Student: The target is a Clostridium RCK N-terminal domain-containing protein: MFVVVISESKFINRYKESLEGLSLDFSNVISPQELSPASSDIFNNYLLKRADVVVIITPKDQFNFYISKVCKTFYETRKVITLINNSNNKDVFASIGVLDVIDFNCYAKETLYKFLEKGAI

The starting nanobody is: EVQLVESGGGLVQPGGSLRLSCAASGYTFSNLIMGWYRQAPGKGREFVAAIHNDGVTNYADSVKGRFTISRDNSKNTVYLQMNSLRAEDTAVYYCAAIDMYGMSGVYWGQGTQVTVSS

Co-folded model of the target and the binder:
């Protein structure tokens, strides 16, 4: 399974050891700047062409959605996993068949609620 | 909303040529990646070619050297020149557009039939 990660390299390098248990090859990281909409470089990206799974971790949902559209449409990528930074965008990603979304704000809220619930007892 | 209208399909003999056109309206054409897809009976939709607003192209391996995608931004139109046509190129051809900056999905035309037979 060939996994490509789209994220700032400094973020991935900082957490590289913590993420190694996920069987990810962090030598296959693409900087978001290499895939800017202003550039056609996305068409010539050799890693994206080969990827079975693309993981998108950036703070810009518009960019994450752009990459998701290209992956699902032009590369026919088997699986796209993306961060969403605004929970209201979940349905937008689902509309192009991207169901595997990471909503950190939602997870943090649920976790906090569960801690408060335990404390009330 | 982007509207896409394909034209130029038809019946052609093997080895022949056709030129497909797709007129786009309802959006800034230079913000769109334009592409062509095809779907043969009983098969899934297959990528054929795409073109970025700067003119850089990408092709499926099955059509390289035979098909040429181009765009005319002054006419809001994308073209697919199909040469050396084969029976396996028979399909409904769909124009597609990706808005590079918006949160809308992929836009699809209604398709134009291309039939390659003797």
């Amino acid at each position: 399974m060939f996994v490509v990660v789209i994220s700032e390299s400094k973020f991935i390098n900082r957490y590289k050891e913590s993420l190694e248990g996920l069987s990810l090859d962090f030598s296959n990281v693409i900087s978001p700047q290499e895939l800017s909409p202003a550039s056609s470089d996305i068409f010539n990206n050799y890693l994206l062409k080969r990827a079975d799974v693309v993981v998108i971790i950036t703070p810009k949902d518009q960019f994450n959605f752009y990459i998701s559209k290209v992956c699902k449409t032009f590369y026919e990528t088997r699986k796209v996993i993306t961060l969403i930074n605004n929970s209201n965008n979940k349905d937008v990603f689902a509309s192009i068949g991207v169901l595997d979304v990471i909503d950190f704000n939602c997870y943090a809220k649920e976790t906090l609620y569960k801690f408060l619930e335990k404390g009330a007892i | 909303e982007v509207q896409l209208v394909e034209s130029g399909g038809g019946l052609v003999q093997p080895g022949g040529s056709l030129r497909l056109s797709c007129a786009a309206s309802g959006y800034t054409f230079s913000n769109l990646i334009m592409g062509w897809y095809r779907q043969a009976p009983g098969k899934g939709r297959e990528f054929v070619a795409a073109i970025h607003n700067d003119g850089v192209t990408n092709y499926a391996d099955s059509v390289k050297g035979r098909f040429t995608i181009s765009r005319d931004n002054s006419k809001n139109t994308v073209y697919l020149q199909m040469n050396s046509l084969r029976a396996e190129d028979t399909a409904v051809y769909y124009c597609a557009a990706i808005d590079m900056y918006g949160m809308s999905g992929v836009y699809w035309g209604q398709g134009t039939q291309v039939t390659v037979s003797s």

Where does it sit?

Tutor: On a largely helical surface that includes target Phe43, Tyr66, Lys69 and Phe74. Every structure and binding effect here is computed rather than measured. Numbering is sequential along each chain, without an antibody scheme.

Student: Does the variant with Val56 to Pro and Met100 to Phe improve binding?

Tutor: No, it is a large predicted regression. Val56 in CDR2 rests against target Ser40, and Met100 in CDR3 against target Pro37 and Tyr66. The variant has no reliable pose, so neither replacement can be singled out.

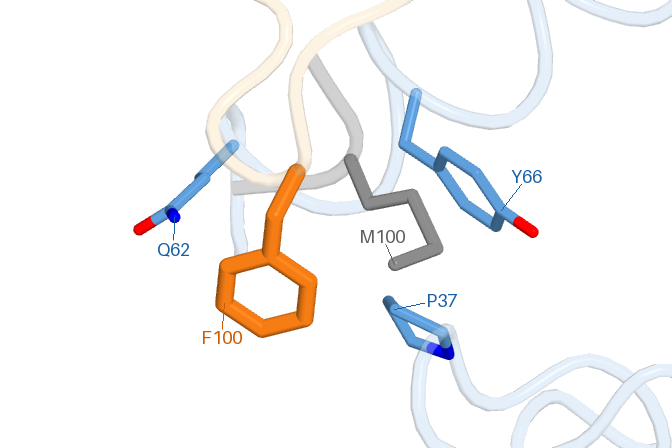
Met100 to Phe overlaid on the earlier pose by target Pro37, Gln62 and Tyr66, with old side chain gray, new orange and target blue. Only one of the repeated predictions is pictured each time, with dashes for its possible hydrogen bonds; the text follows the consensus of the predictions, so the two can differ.

Student: True or false: Asp99 to Leu with Val106 to Leu boosts affinity.

Tutor: False; predicted affinity falls sharply. In CDR3, Asp99's backbone hydrogen-bonds to target Lys69, while Val106 grazes target Thr73 and Ile96. The variant cannot be placed confidently, leaving the cause unclear.

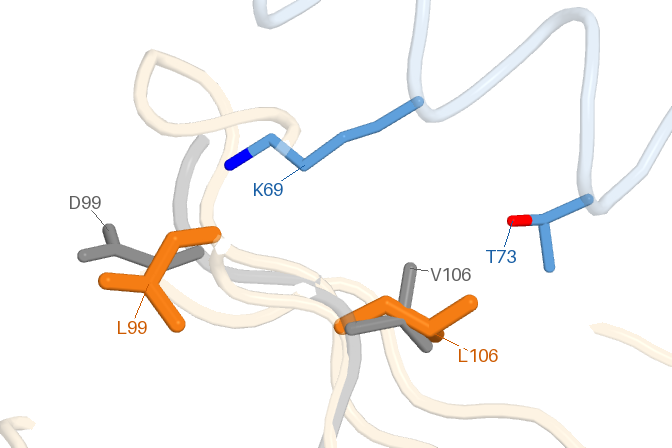
Asp99 to Leu and Val106 to Leu, overlaid near target Lys69 and Thr73.

Student: Do Asp54 to Tyr and Tyr101 to Arg damage the interface?

Tutor: Yes, modelled binding suffers badly. Asp54 in CDR2 hydrogen-bonds to target Ser40; Tyr101 in CDR3 lies against target Pro37, its backbone bonding to target Gln62. No dependable pose remains, and either disturbance could matter.

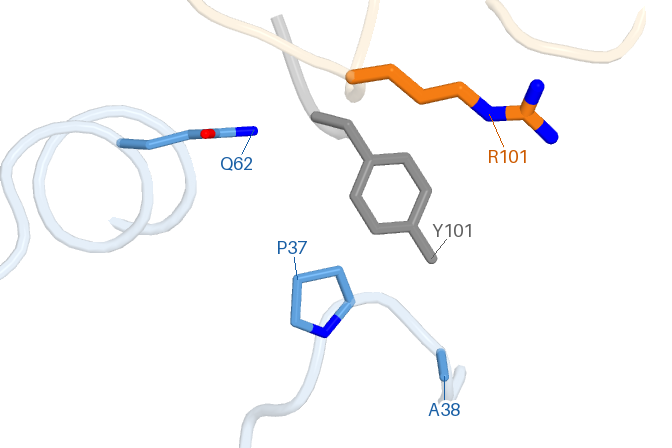
Tyr101 to Arg beside target Pro37, Ala38 and Gln62.

Student: Is Ala50 to Leu with Val56 to Ala worse than the start?

Tutor: No, it is predicted better and becomes the current lead. Leu50 in CDR2 keeps alanine's contacts with target Phe43 and Phe74, perhaps filling that hydrophobic patch more fully, while Ala56 only grazes target Ser40. Binder Asp54 and Asn58 gain hydrogen bonds to target Ser40's backbone and Asn44, respectively. Either replacement could be responsible.

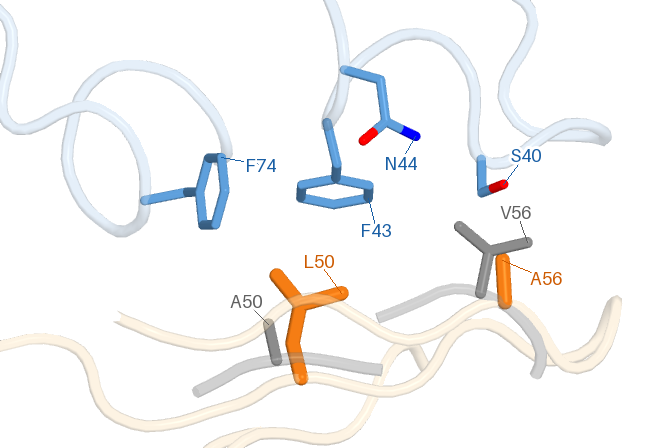
Ala50 to Leu and Val56 to Ala near target Ser40, Phe43 and Phe74.

Student: Do Ile33 to Val and Ser104 to Arg weaken binding?

Tutor: No, they strengthen predicted binding, and both are kept. Val33 in CDR1 retains target Phe43 but loses Tyr66. Arg104 in CDR3 preserves serine's backbone bond to target Lys69. These contacts don't explain the gain.

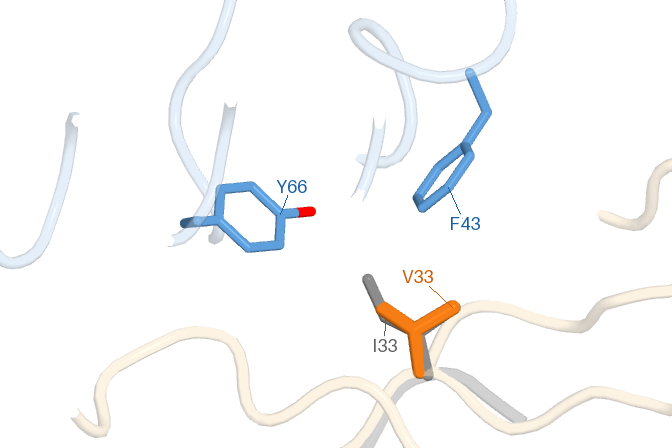
Ile33 to Val beside target Phe43 and Tyr66.

Student: Is Gly35 to Ser with Asp99 to Gln an improvement?

Tutor: Yes, a predicted improvement, and now the current lead. Position 35 in CDR1 makes no steady target contact either way, and Gln99 keeps the backbone bond to target Lys69. Binder His52 gains packing with target Ala38, and binder Ile98 with target Val70, suggesting an indirect effect.

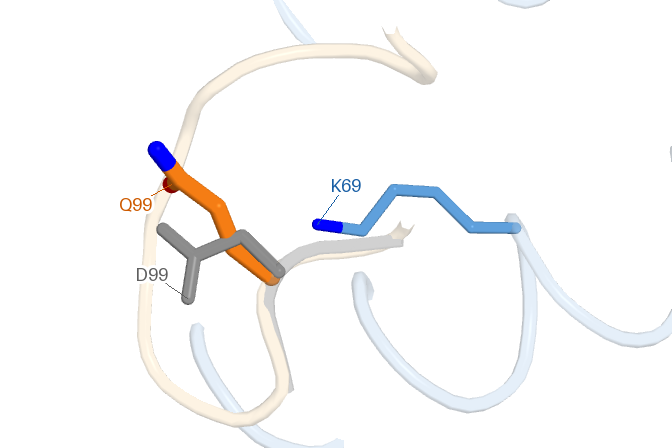
Asp99 to Gln beside target Lys69.

Student: True or false: Gly102 to Phe with Val106 to Ala boosts affinity.

Tutor: False; computed affinity drops steeply. Gly102 in CDR3 only skims the target, whereas Phe102's backbone bonds to target Lys69. But Ala106 largely loses valine's packing against target Lys69 and Thr73, and the recent contacts with target Ala38 and Val70 disappear. Those losses may outweigh new packing elsewhere.

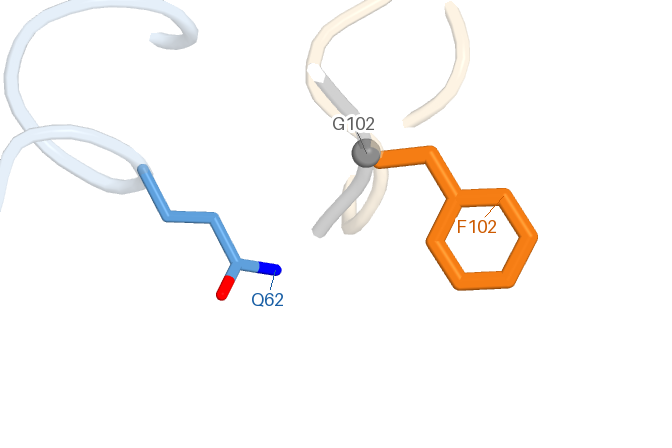
Gly102 to Phe beside target Gln62.

Student: Would Asn58 to Tyr with Arg104 to Lys damage the interface?

Tutor: No, predicted binding holds, though the current lead stays. In CDR2, Asn58 hydrogen-bonds to target Asn44 and touches Phe74; tyrosine instead bonds to target Ser40's backbone and meets Phe43 and Asn44, plausibly an even trade. Lys104 keeps the charge and backbone bond.

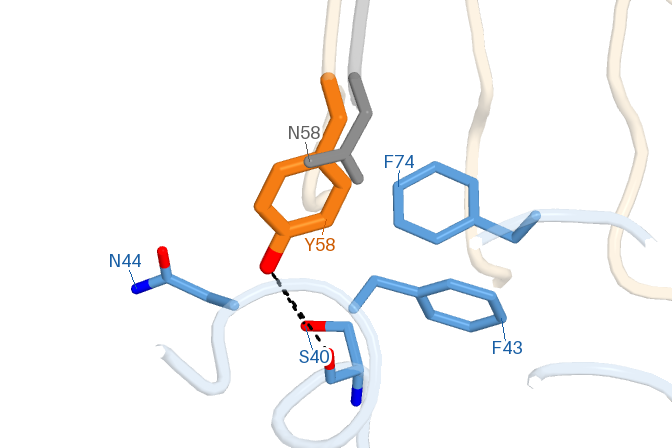
Asn58 to Tyr among target Ser40, Phe43, Asn44 and Phe74.

Student: Is His52 to Ile with Met103 to Trp worse than the current lead?

Tutor: Yes, it is predicted far worse. His52 in CDR2 hydrogen-bonds to the backbone of target Pro37 and Ser39, which isoleucine's side chain cannot do. Binder Asp54 also loses target Ser40. Trp103 in CDR3 keeps methionine's partners, so suspicion falls on the lost polar network.

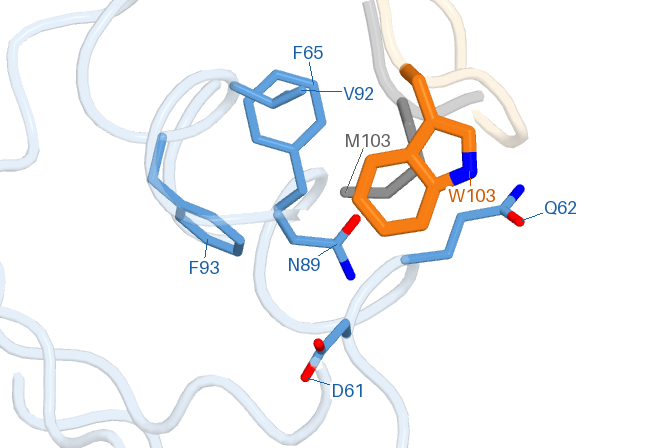
Met103 to Trp among target Asp61, Gln62, Phe65 and Asn89.

Student: Do His52 to Ser and Arg104 to Gln weaken binding?

Tutor: Yes, greatly in the prediction, with no trustworthy pose. Serine may be too short to reproduce histidine's hydrogen bonds and its packing along target Ala38 to Ser40 and Phe43. Replacing Arg104, by target Lys69, could also contribute.

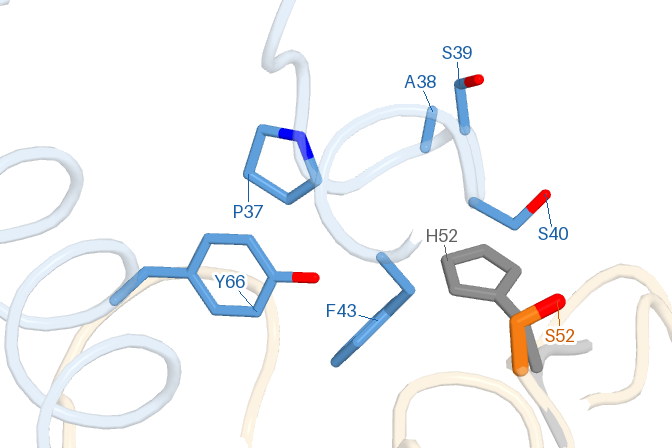
His52 to Ser, overlaid near target Pro37, Ser39 and Phe43.

Student: Does Leu50 to Lys with Gly105 to Glu improve binding?

Tutor: No, it is a large computed regression, and the pose changes. Lys50 leaves target Phe43 and Phe74, bonding to target Thr73's backbone and forming a salt bridge with Glu76. In CDR3, Glu105 loses glycine's light contacts. The aromatic patch probably accommodates charge poorly.

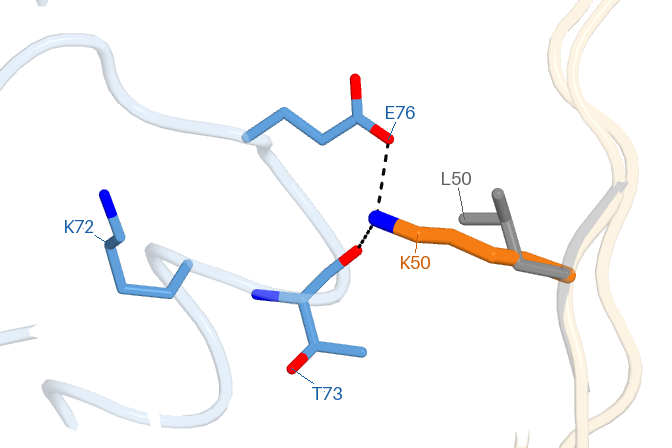
Leu50 to Lys near target Lys72, Thr73 and Glu76, with the old binder overlaid on the new pose.

Student: True or false: Asn58 to Asp with Ile98 to Leu raises affinity.

Tutor: False; expected affinity goes down. Asp58 loses the hydrogen bond to target Asn44 and most contact with Phe74. Leu98 in CDR3 still meets target Tyr66, Lys69 and Val70, so position 58 seems the likelier cause.

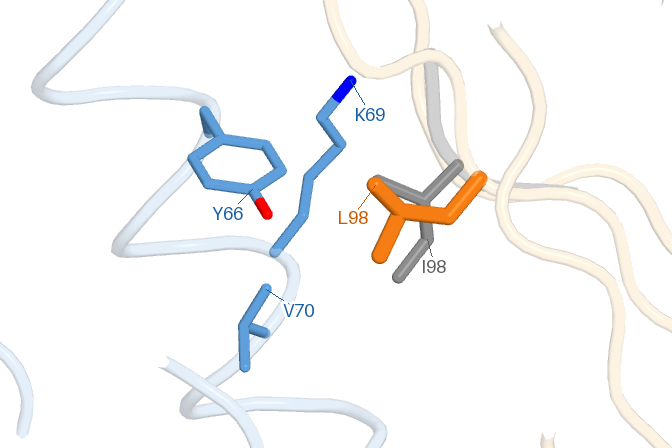
Ile98 to Leu against target Tyr66, Lys69 and Val70.

Student: Can you tell me whether Arg104 to Val with Gly105 to Asn damages the interface?

Tutor: Yes, predicted binding suffers severely. Arg104's backbone bonds to target Lys69, and Gly105 brushes target Phe65, Lys69 and Ile96. A branched valine or losing glycine's flexibility might distort the loop, but there is no reliable pose to check.

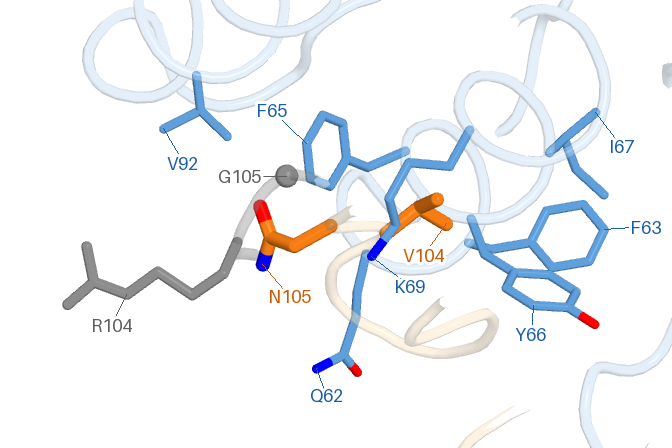
Arg104 to Val and Gly105 to Asn, overlaid near target Phe65 and Lys69.

Student: Is His52 to Phe with Val106 to Pro worse than the current lead?

Tutor: Yes, far worse as modelled, with no convincing placement. Phenylalanine offers a ring without histidine's hydrogen-bonding nitrogens, and proline may constrain the backbone where valine meets target Lys69 and Thr73.

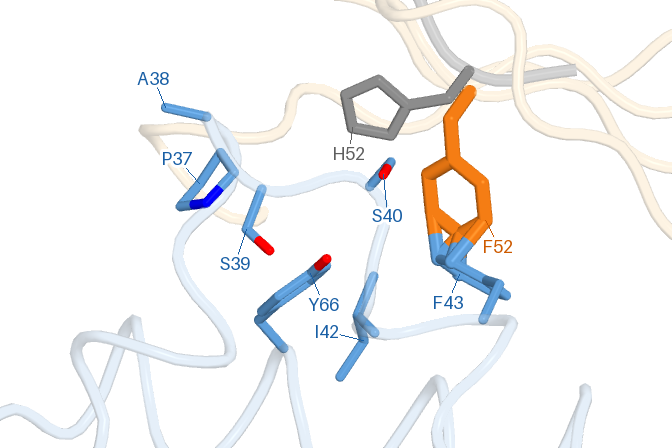
His52 to Phe near target Pro37, Ser39, Ser40 and Phe43.

Student: Do Tyr101 to Ser and Gly105 to Asp weaken binding?

Tutor: Yes, predicted binding is much weaker and the pose uncertain. Serine lacks the ring that covers target Pro37, while aspartate may put charge too near hydrophobic target Phe65 and Ile96.

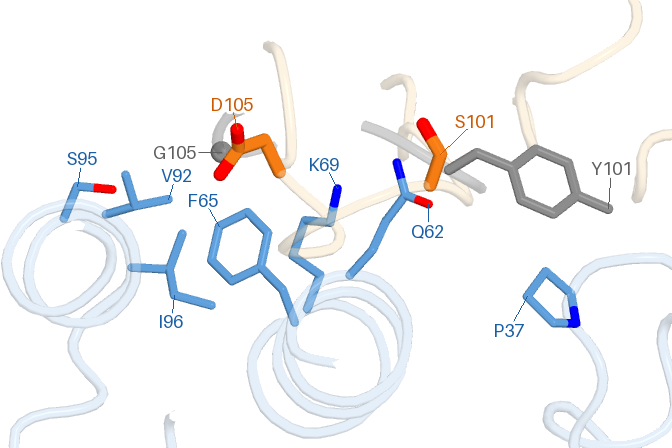
Tyr101 to Ser and Gly105 to Asp, overlaid near target Pro37, Phe65 and Ile96.

Student: Is Tyr101 to Thr with Arg104 to Met an improvement?

Tutor: No, a large predicted regression, without a settled pose. Methionine could in principle keep the backbone bond to target Lys69, so losing tyrosine against target Pro37 is a plausible, unproven cause.

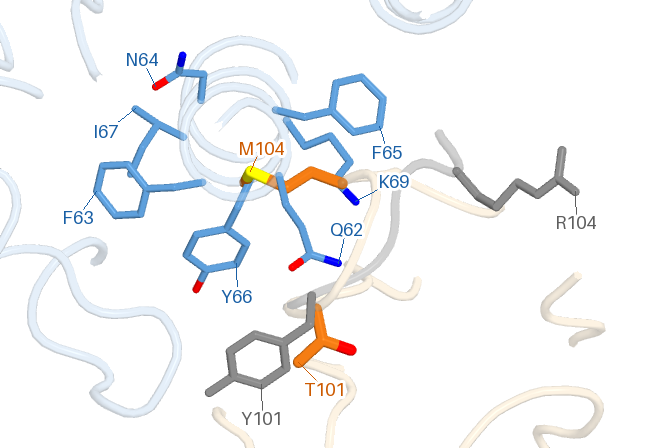
Tyr101 to Thr and Arg104 to Met, overlaid near target Gln62, Tyr66 and Lys69.

Student: True or false: Val33 to Ile with Leu50 to Ala boosts affinity.

Tutor: False; predicted affinity falls a long way. Ile33 adds target Tyr66 and Phe74, and Ala50 still touches both target phenylalanines. Yet binder His52 loses target Ala38, and binder Asn58 its bond to target Asn44. That bond first appears alongside Leu50, so leucine may help seat CDR2.

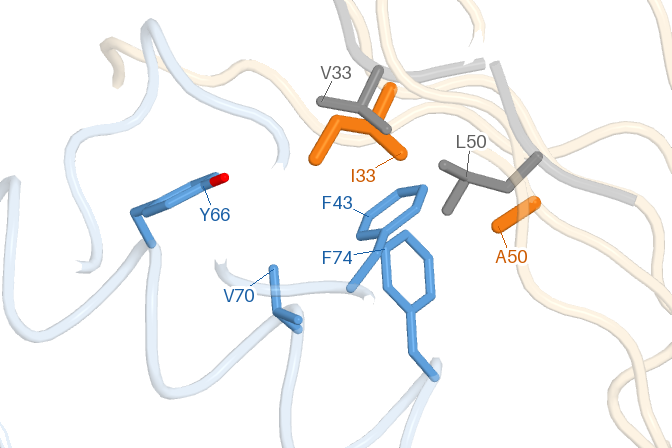
Val33 to Ile and Leu50 to Ala near target Phe43, Tyr66 and Phe74.

Student: Which design is best overall?

Tutor: The one carrying Ile33 to Val, Gly35 to Ser, Ala50 to Leu, Val56 to Ala, Asp99 to Gln and Ser104 to Arg. It is predicted to be far better than the start, with a confidently modelled interface: EVQLVESGGGLVQPGGSLRLSCAASGYTFSNLVMSWYRQAPGKGREFVALIHNDGATNYADSVKGRFTISRDNSKNTVYLQMNSLRAEDTAVYYCAAIQMYGMRGVYWGQGTQVTVSS

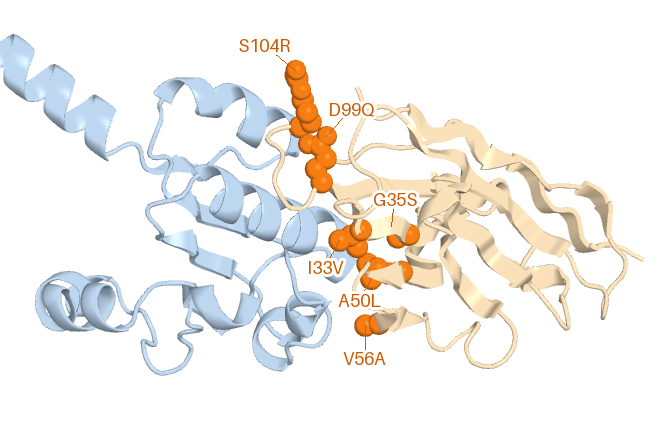
The final complex, target pale blue and binder pale orange, with replaced side chains as orange spheres.

Student: What does this target want from a binder?

Tutor: The predictions favor hydrophobic cover for target Phe43 and Phe74, from binder Val33, Phe47 and Leu50. Beside that, they favor hydrogen-bonding side chains: binder His52 to the backbone of target Pro37 and Ser39, binder Asp54 to target Ser40, and asparagine or perhaps tyrosine at 58. Framework Tyr37 bonds to target Thr73's backbone.

In CDR3, they favor nonpolar or aromatic packing from Ile98, Met100, Tyr101, Met103 and Val106, with the backbone at 99 and 104 engaging target Lys69.

Because replacements come in pairs, individual roles remain inferences. Still, the predictions argue against charge or a small side chain at 50, aspartate at 58, and replacing binder His52, Tyr101, Val106 or the glycines at 102 and 105.